An isoleucine in a helix near the target's C-terminus lay at the heart of the site, among hydrophobic side chains with polar residues to either side. The target was a CBS domain-containing protein from Paraburkholderia sediminicola, and the binder was an 84-residue minibinder. All structures and binding effects described here were computed, not measured.

Target sequence: MNASRYAPAGVGISHDPLVQPLRSVTHLCLASLLEEAQMLTYARSFGELTCGDVMSRPAICIPTKTSLKTARDILLRHRIKALPVTDGSKQVIGIVTWADVYGREETVRATEACSSRPDPWTVSSQETLVDSLMTERPETVEARTLLMTIVPMFAKHGHHHIPVVDSHGQLVGMMTQADVISGLYHHSQAFA

Starting binder: MDEETRRRLERLIAEQKSILKDTHKEAEAKGVATPEVERAFRFFLMFLEVLRQDSDDVPPEKKLEILERMIAAYYAKHPEKRPQ

The predicted pose of the binder on its target:
């Protein structure tokens, strides 16, 4: 499976965001830069990066009461691992992940194999709504939030996908581990 | 991820942490450990913790490659600091 989250949707040519950075990674090592005059400029500029500078765009989302089947199809079509669930005002009310969608399907299949009669979960996978599986009220970050302040969410709290919102709380993007890595790499190239 | 890959990842993270620690000491000695530089060191330590976490969109092999290249770039610029 191609990890489509490496390439921002709608940003020209779609590429694995980690491929190009890995081929020119000499400046990812902050340590090799800190001993030179450029390091102070790099550290200051790095401290100004925002979530909006590095996030995946556009944010592909689904409304409430979307079926599990539809959510799965969207995840597959766009090759992404998580879908924010929004209300009619584009406010984020939940998040459903690949693991939520496929873990439930695998559990239903395993249960069916052990049962002589249809399990309601098997029959209802098309009718099951994301609302019943989603993580409610997920942590979000604003696009103007400094990247440096949100990194602990990925490191300490095990977050894999963080919705990015504007100042009105409306969804504008997504942050993933790949986005953090890619954003750091692209920023470091400005000092090559 | 399999056990060998995890062991290798941990080893490379530990080496990169050692490099950051040495570089931080040098920044202090040279008088360039400003608040901005201190924040950058803390950020990169946290970035290494991000690489340690499981991920559904960054294959472990890519994490190993990133770390290996960072370490290689450091010793290319500081060959006198290579371990024996």
């Amino acid at each position: 499976m191609n990890a489509s989250r490496y390439a921002p949707a709608g940003v020209g040519i779609s590429h694995d965001p980690l491929v190009q950075p890995l081929r020119s990674v000499t400046h990812l090592c902050l340590a090799s830069l800190l001993e030179e005059a450029q390091m102070l400029t790099y550290a200051r500029s790095f401290g100004e990066l925002t979530c909006g500078d590095v996030m995946s765009r556009p944010a592909i989302c689904i409304p409430t009461k979307t079926s599990l089947k539809t959510a799965r199809d969207i995840l597959l079509r766009h090759r992404i691992k998580a879908l924010p669930v929004t209300d009619g005002s584009k406010q984020v009310i939940g998040i459903v992940t690949w693991a939520d969608v496929y873990g439930r399907e695998e559990t239903v299949r395993a249960t069916e194999a052990c049962s002589s009669r249809p399990d309601p979960w098997t029959v209802s996978s098309q009718e099951t709504l994301v609302d019943s599986l989603m993580t409610e009220r997920p942590e979000t970050v604003e696009a103007r939030t400094l990247l440096m302040t949100i990194v602990p969410m990925f490191a300490k709290h095990g977050h894999h996908h963080i919705p990015v919102v504007d100042s009105h709380g409306q969804l504008v993007g997504m942050m993933t581990q790949a986005d953090v890595i890619s954003g750091l790499y692209h920023h470091s190239q400005a000092f090559a | 991820m399999d056990e060998e890959t995890r062991r290798r990842l941990e080893r490379l993270i530990a080496e990169q942490k050692s490099i950051l620690k040495d570089t931080h000491k040098e920044a202090e000695a040279k008088g360039v450990a400003t608040p901005e530089v201190e924040r950058a060191f803390r950020f990169f330590l946290m970035f290494l913790e991000v690489l340690r976490q499981d991920s559904d969109d960054v294959p472990p092999e890519k994490k190993l490659e990133i770390l290996e290249r960072m370490i290689a770039a450091y010793y290319a610029k500081h060959p006198e600091k290579r371990p024996q």

That isoleucine, I181, met binder F47 and L51 from helix 2, along with V58 and I66. Helix 2 also covered the target from M148 to K156, while the loop after it formed hydrogen bonds with target K81, H160, H161 and T176. Each variant was built on the current lead and compared with it, beginning with the starting binder.

## M46L

M46L, in helix 2, scored level with the starting binder. Methionine had rested against target V151, P152, A155 and K156, whereas the shorter leucine reached only V151 and P152. Binder A40 picked up target A43. Either hydrophobic side chain seemed adequate here, and the substitution was not kept.

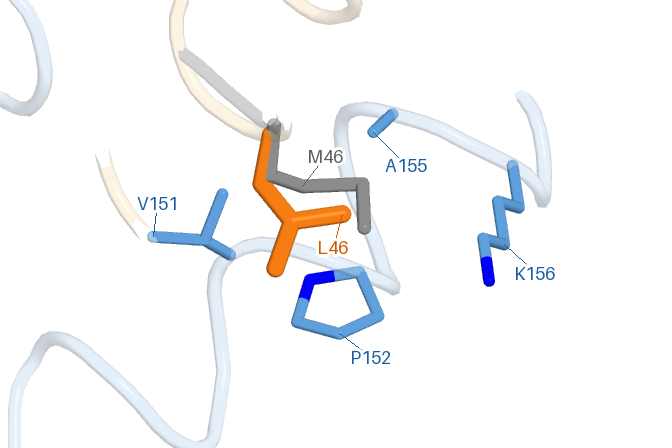
M46L beside target V151, P152, A155 and K156, with the old side chain gray, the new one orange and target residues blue. In every panel, a dashed line is a polar contact in that particular model; the discussion ignores those that don't recur across predictions.

## V32I, E36K and F43Q

The combination of V32I, E36K and F43Q was far inferior by the score. Binder V32 had grazed target L40, binder E36 had lain against target A43 and R44, and F43 had covered target F46, M148, V151 and L184. The variant could not be placed reliably on the target. Lysine near an arginine and glutamine in a nonpolar patch were both plausible liabilities, but neither was tested alone.

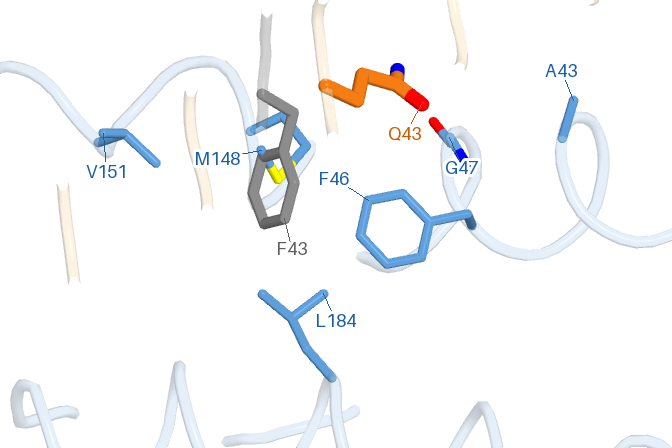
F43Q with target A43, F46, G47, M148, V151 and L184.

## F44K

F44K, in helix 2, outperformed the starting binder in silico and became the current lead. Phenylalanine had contacted target L30 and Y42; lysine lay against target F191 in a shifted pose. Binder F41 also reached F191, while binder F47 gained target Y185 and A40 gained target A43. Backbone hydrogen bonds to target Q177 and K81 were lost. The benefit may have come from reseating the helix, since the lysine formed no salt bridge with the target.

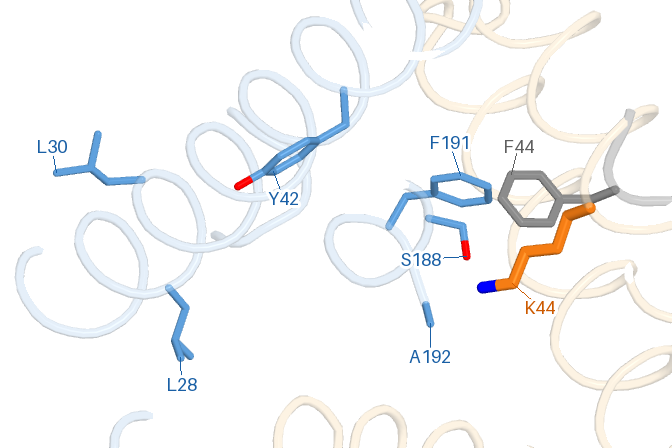
F44K with target L28, L30, Y42, S188, F191 and A192.

## K30S, V37A and F43S

A variant carrying K30S, V37A and F43S scored below the current lead. Serine at 30 gave up a hydrogen bond to target S32 and a salt bridge to target E36, and alanine at 37 lost target M39 and L40. Serine at 43 retained target F46 and M148 but not V151, and the pose moved. Trimming these side chains together probably removed too much support.

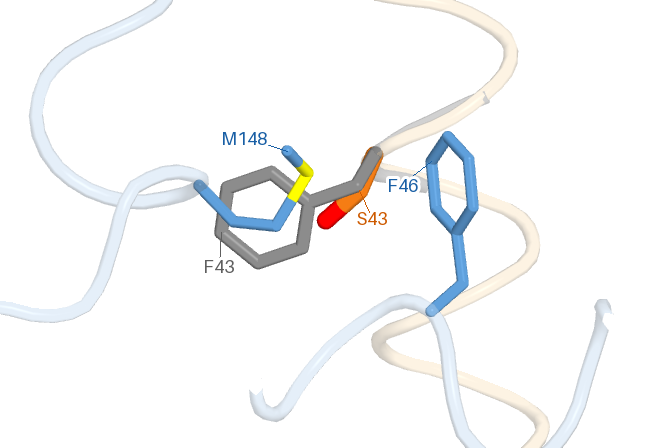
F43S near target F46 and M148, with the old binder laid onto the new pose.

## K30R, M46L and M70L

Together, K30R, M46L and M70L were superior by the score, and all were carried forward. Arginine at 30 lay against target E35, replacing the lysine's polar bonds to target S32 and E36. Leucine at 46 kept target V151 and P152 but lost K156, and leucine at 70 met target Y185 as methionine had. Binder K77 gained a hydrogen bond to the backbone of target A192. M46L had been neutral in the starting binder, which suggested that the gain involved the other substitutions.

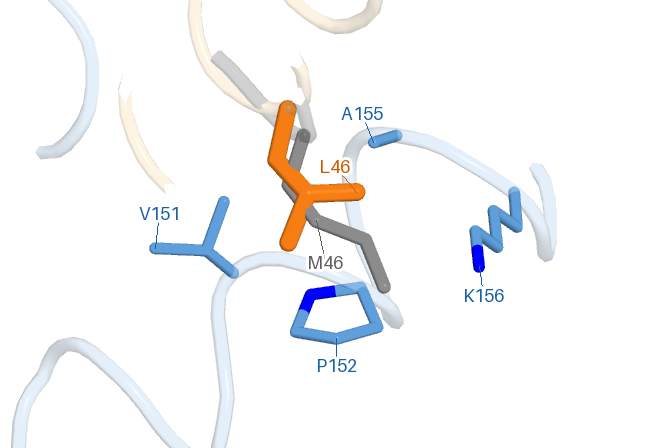
M46L with target V151, P152, A155 and K156.

## V32L, R39Q and R69N

With V32L, R39Q and R69N, the binder scored above the current lead and replaced it. The longer leucine at loop position 32 kept target E36 and settled against L40. Glutamine at 39 reached target M148, where arginine had lacked a stable partner. In helix 3, asparagine at 69 turned a glancing contact with target Y185 into a hydrogen bond. Any of these gains could have contributed.

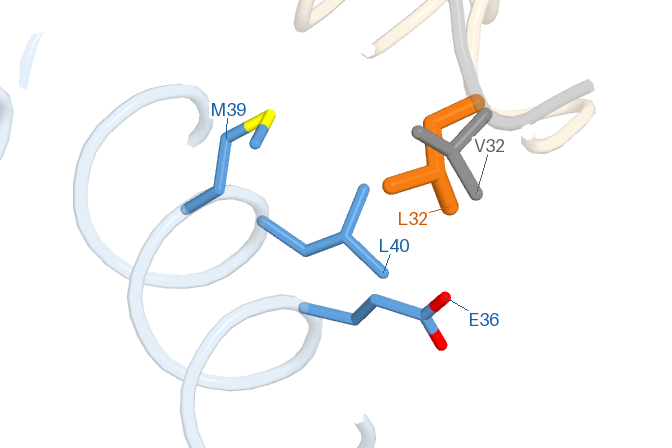
V32L with target E36, M39 and L40.

## A27G, V50I and L70R

The set A27G, V50I and L70R underperformed severely in silico. Glycine at 27 lost target M39, while isoleucine at 50 retained target F154, A155 and I181. Arginine at 70 added a hydrogen bond to target S188, but those from binder N69 to target Y185 and from binder D54 to target H160 disappeared. Glycine may have loosened helix 1, or the larger side chains may have crowded their neighbors.

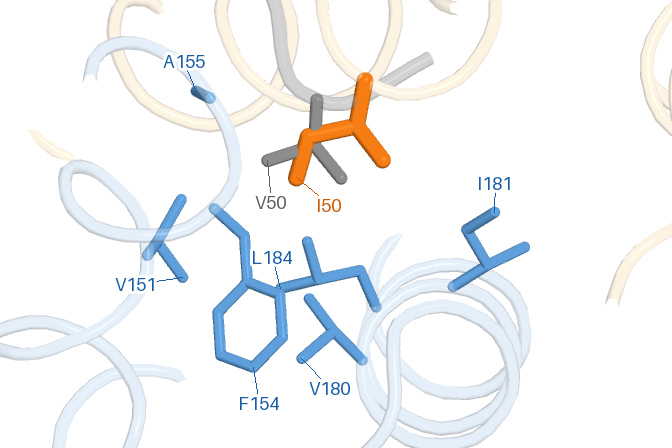
V50I with target V151, F154, A155, V180, I181 and L184.

## K25R

K25R left the score essentially unchanged and was not adopted. Neither side chain at this helix 1 position made lasting contact with the target, and the positive charge was conserved, so the interface presumably had little to respond to.

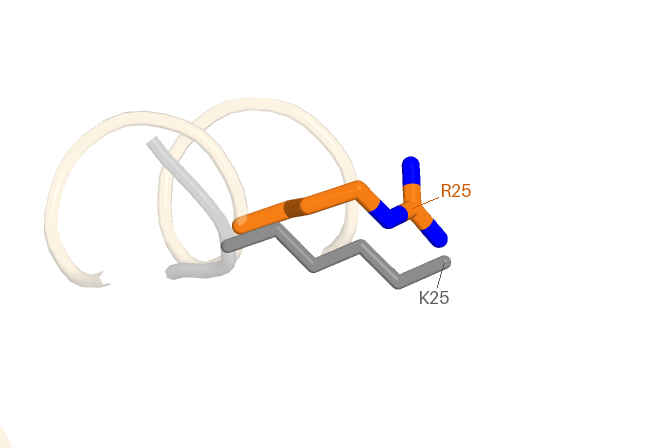
K25R, with no target residue close enough to be drawn.

## K44M and I66M

Pairing K44M with I66M proved inferior by the score. Methionine at 44 kept target F46 but exchanged F191 for S188, and methionine at 66 touched target I181 as well as Y185. Meanwhile, binder D54 and D56 lost their hydrogen bonds to target H160 and H161. The added nonpolar contact apparently did not make up for the losses.

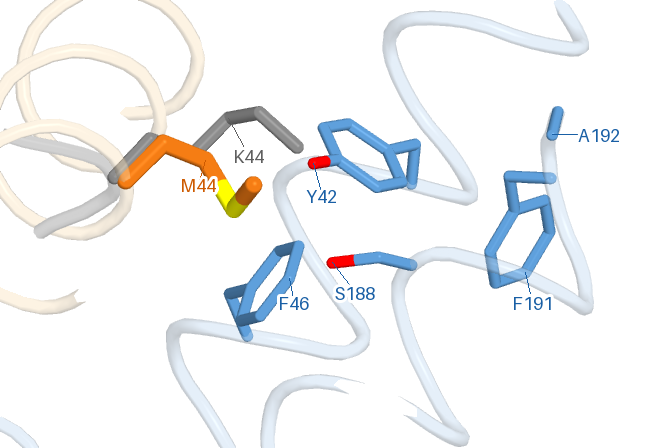
K44M with target Y42, F46, S188, F191 and A192.

## K44H, D54R and D56N

The variant with K44H, D54R and D56N scored far below the current lead. Histidine at 44 left target F191 and hydrogen-bonded to target Y42. In the loop, arginine at 54 lost the backbone bond to target H160, and asparagine at 56 traded a bond to target H161 for a backbone bond to K81. Binder R30 also lost its links to target S32 and E36. A more positive loop may have been a poor match for the surface around target K81.

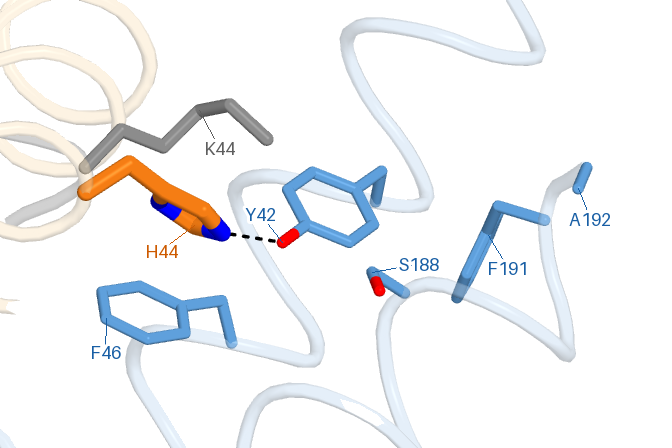
K44H with target Y42, F46, S188, F191 and A192.

## F43K

On its own, F43K underperformed the current lead in silico. The ring had lain on target M148 and V151, whereas lysine met target F46 and M148. Binder Q39 lost M148, and binder R30 lost its salt bridge to target E36. A likely cost was placing a charge on a nonpolar patch that offered nothing to replace its surrounding water.

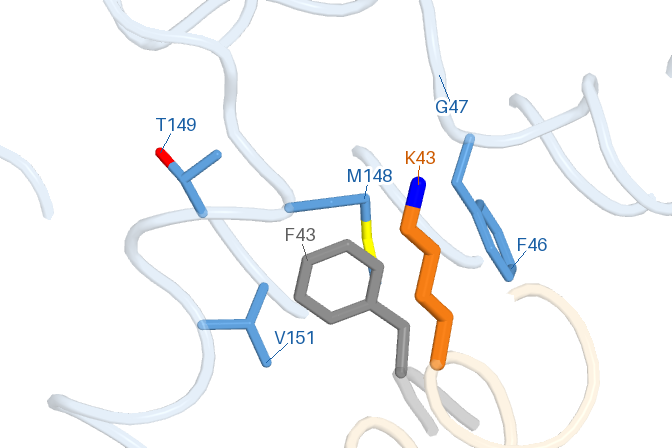
F43K with target F46, G47, M148, T149 and V151.

## L46F, F47W and V50T

Combining L46F, F47W and V50T in helix 2 gave a variant far inferior by the score. Binder L46 had covered target V151 and P152; F47 had met target I181, L184 and Y185; and V50 had sat against target F154, A155 and I181. No dependable bound structure emerged. Bulkier rings and a new hydroxyl could all have disturbed this hydrophobic center.

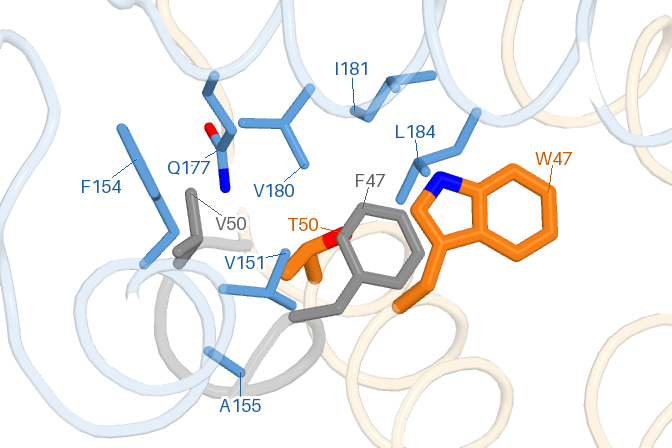
F47W and V50T with target V151, F154, A155, Q177, V180, I181 and L184.

## E36N, F41W and L70A

E36N, F41W and L70A jointly scored below the current lead. Binder position 36 still only brushed the target, and neither ring at 41 had a consistent partner. Alanine at 70 touched target F191 instead of Y185, and binder N69 lost its hydrogen bond to that tyrosine. Reduced coverage of Y185 was one possible cause, alongside the lost salt bridge from binder R30 to target E36.

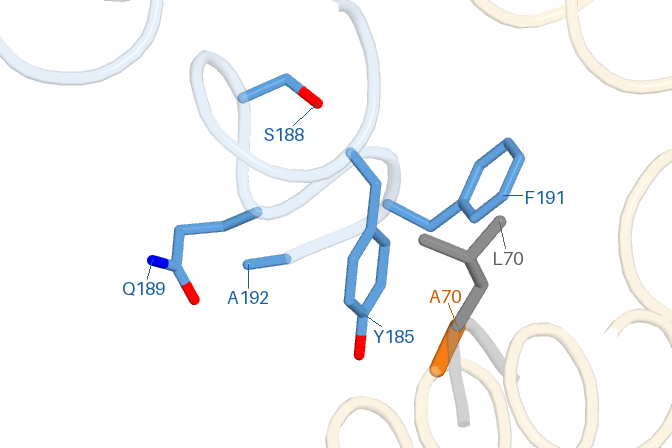
L70A with target Y185, S188, Q189, F191 and A192.

## F47M, V50L and L51K

The binder bearing F47M, V50L and L51K underperformed by a wide margin in silico. Each original side chain had contacted target I181, and the variant's placement was too uncertain to assign new contacts. Removing the aromatic ring and bringing a charge toward that isoleucine may have spoiled the hydrophobic fit.

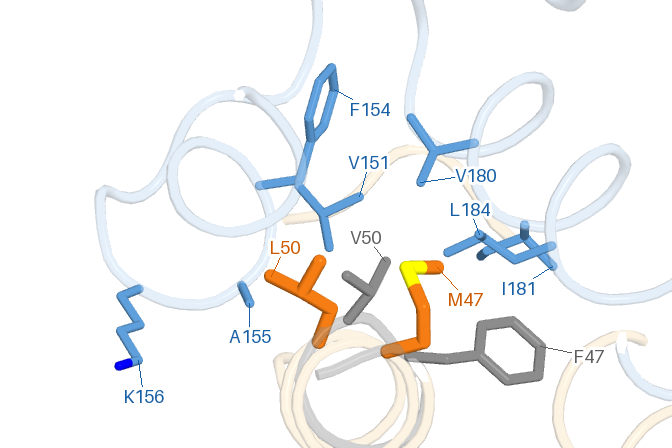
V50L and F47M with target V151, F154, A155, K156, V180, I181 and L184, the variant laid onto the earlier pose.

## F43N, L51D and I66W

F43N, L51D and I66W together scored far below the current lead. Binder F43 had rested on target M148 and V151, L51 on target I181, and I66 on target Y185. Again, no trustworthy pose was obtained. Aspartate is costly to bury and tryptophan needs much more room than isoleucine, though the blame could not be apportioned.

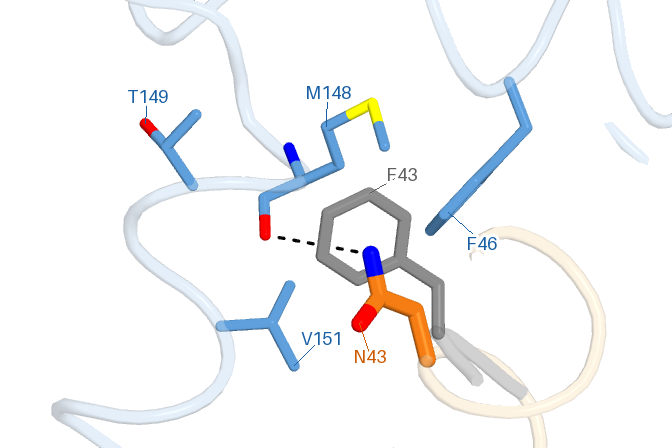
F43N with target F46, M148, T149 and V151.

## S18R and F43G

S18R with F43G outperformed the current lead in silico, and both were kept. Position 18 had no persistent target contact before or after. Glycine at 43 only skimmed target F46 and M148, giving up the ring's packing, and binder Q39 lost M148. However, binder A40 gained target F191 and L70 gained target Q189. Removing the side chain may have let the helices settle differently without burying a polar group, but neither substitution was isolated.

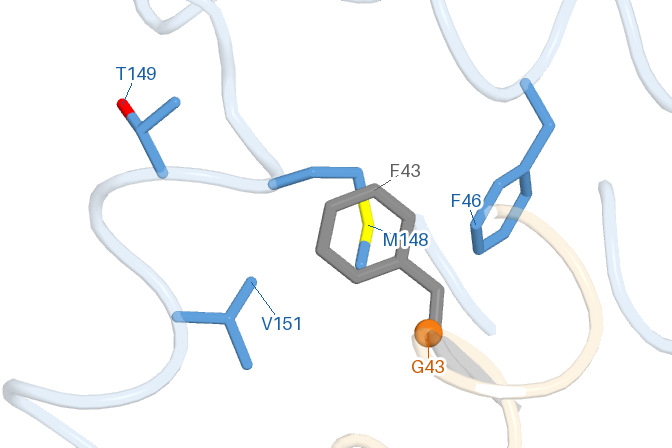
F43G with target F46, M148, T149 and V151.

## R11E, K17R and T23K

The helix 1 substitutions R11E, K17R and T23K were far inferior by the score. Positions 11 and 17 remained without stable target partners, while lysine at 23 replaced a faint contact with target M39 by a salt bridge to target E35. The pose shifted, binder R30 lost its own bridge to E35, and binder L32 and A40 lost target E36 and F191, respectively. The lysine may have competed with R30, and new packing along helix 2 apparently did not compensate.

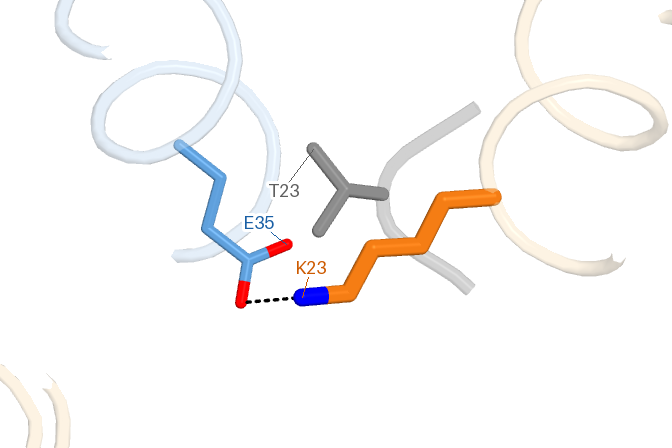
T23K near target E35, with the old binder laid onto the new pose.

## A27W, F41L and F47K

A27W, F41L and F47K produced a variant that scored far below the current lead. Binder A27 had grazed target M39, F41 had met target F191, and F47 had covered target I181, L184 and Y185. The complex could not be modelled with confidence. Lysine in the hydrophobic center was a reasonable suspect, although the other substitutions could also have hurt.

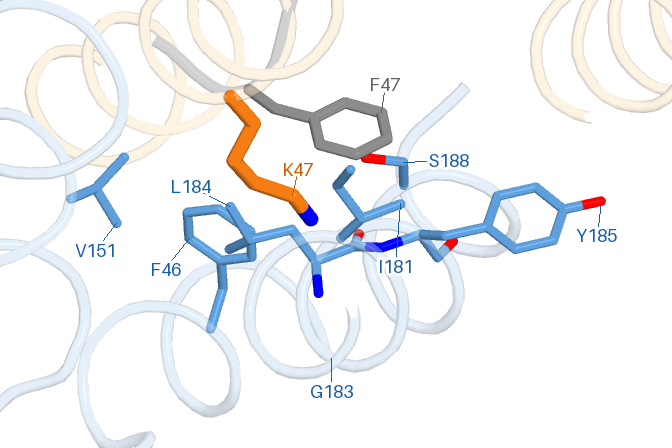
F47K with target F46, V151, I181, G183, L184, Y185 and S188, the variant laid onto the earlier pose.

## The final design

The best design was the variant that added S18R and F43G to the earlier F44K, K30R, M46L, M70L, V32L, R39Q and R69N. It scored far above the starting binder, and its interface was predicted with confidence.

Final binder: MDEETRRRLERLIAEQKRILKDTHKEAEARGLATPEVEQAFRGKLLFLEVLRQDSDDVPPEKKLEILENLIAAYYAKHPEKRPQ

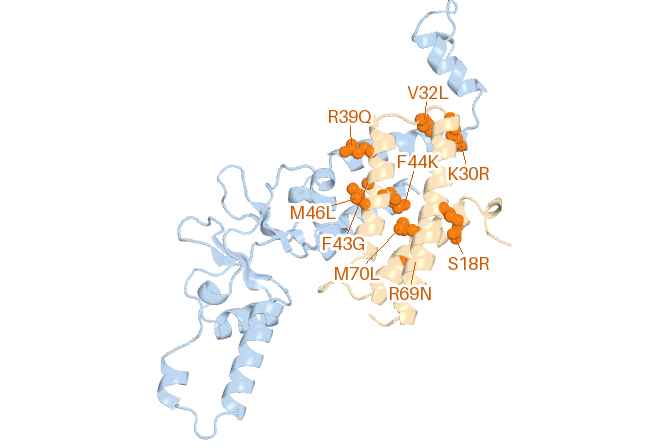
The whole final complex, with the target pale blue, the binder pale orange and side chains that differ from the start as orange spheres.

## What the target wanted

The predictions favored a hydrophobic center on binder helix 2: leucine or methionine at 46 against target V151 and P152, and F47, V50 and L51 around target I181. Every variant that altered 47, 50 or 51 fell far behind, although each carried other substitutions too.

Around that center, the favored design had R30 paired with target E35 and E36, leucine at 32, and I66, N69 and L70 gathered on target Y185. Its acidic loop, with D54, D56 and D57, hydrogen-bonded to the target's polar edge at K81, H161, T176 and Q177. Lysine was preferred to phenylalanine at binder position 44. Position 43 did not need a ring, since glycine served alongside S18R.

The predictions argued against polar or charged side chains at binder position 43 and, less directly, against charge or extra bulk in the hydrophobic center, loss of the loop's aspartates, and new polar contacts that displaced existing ones.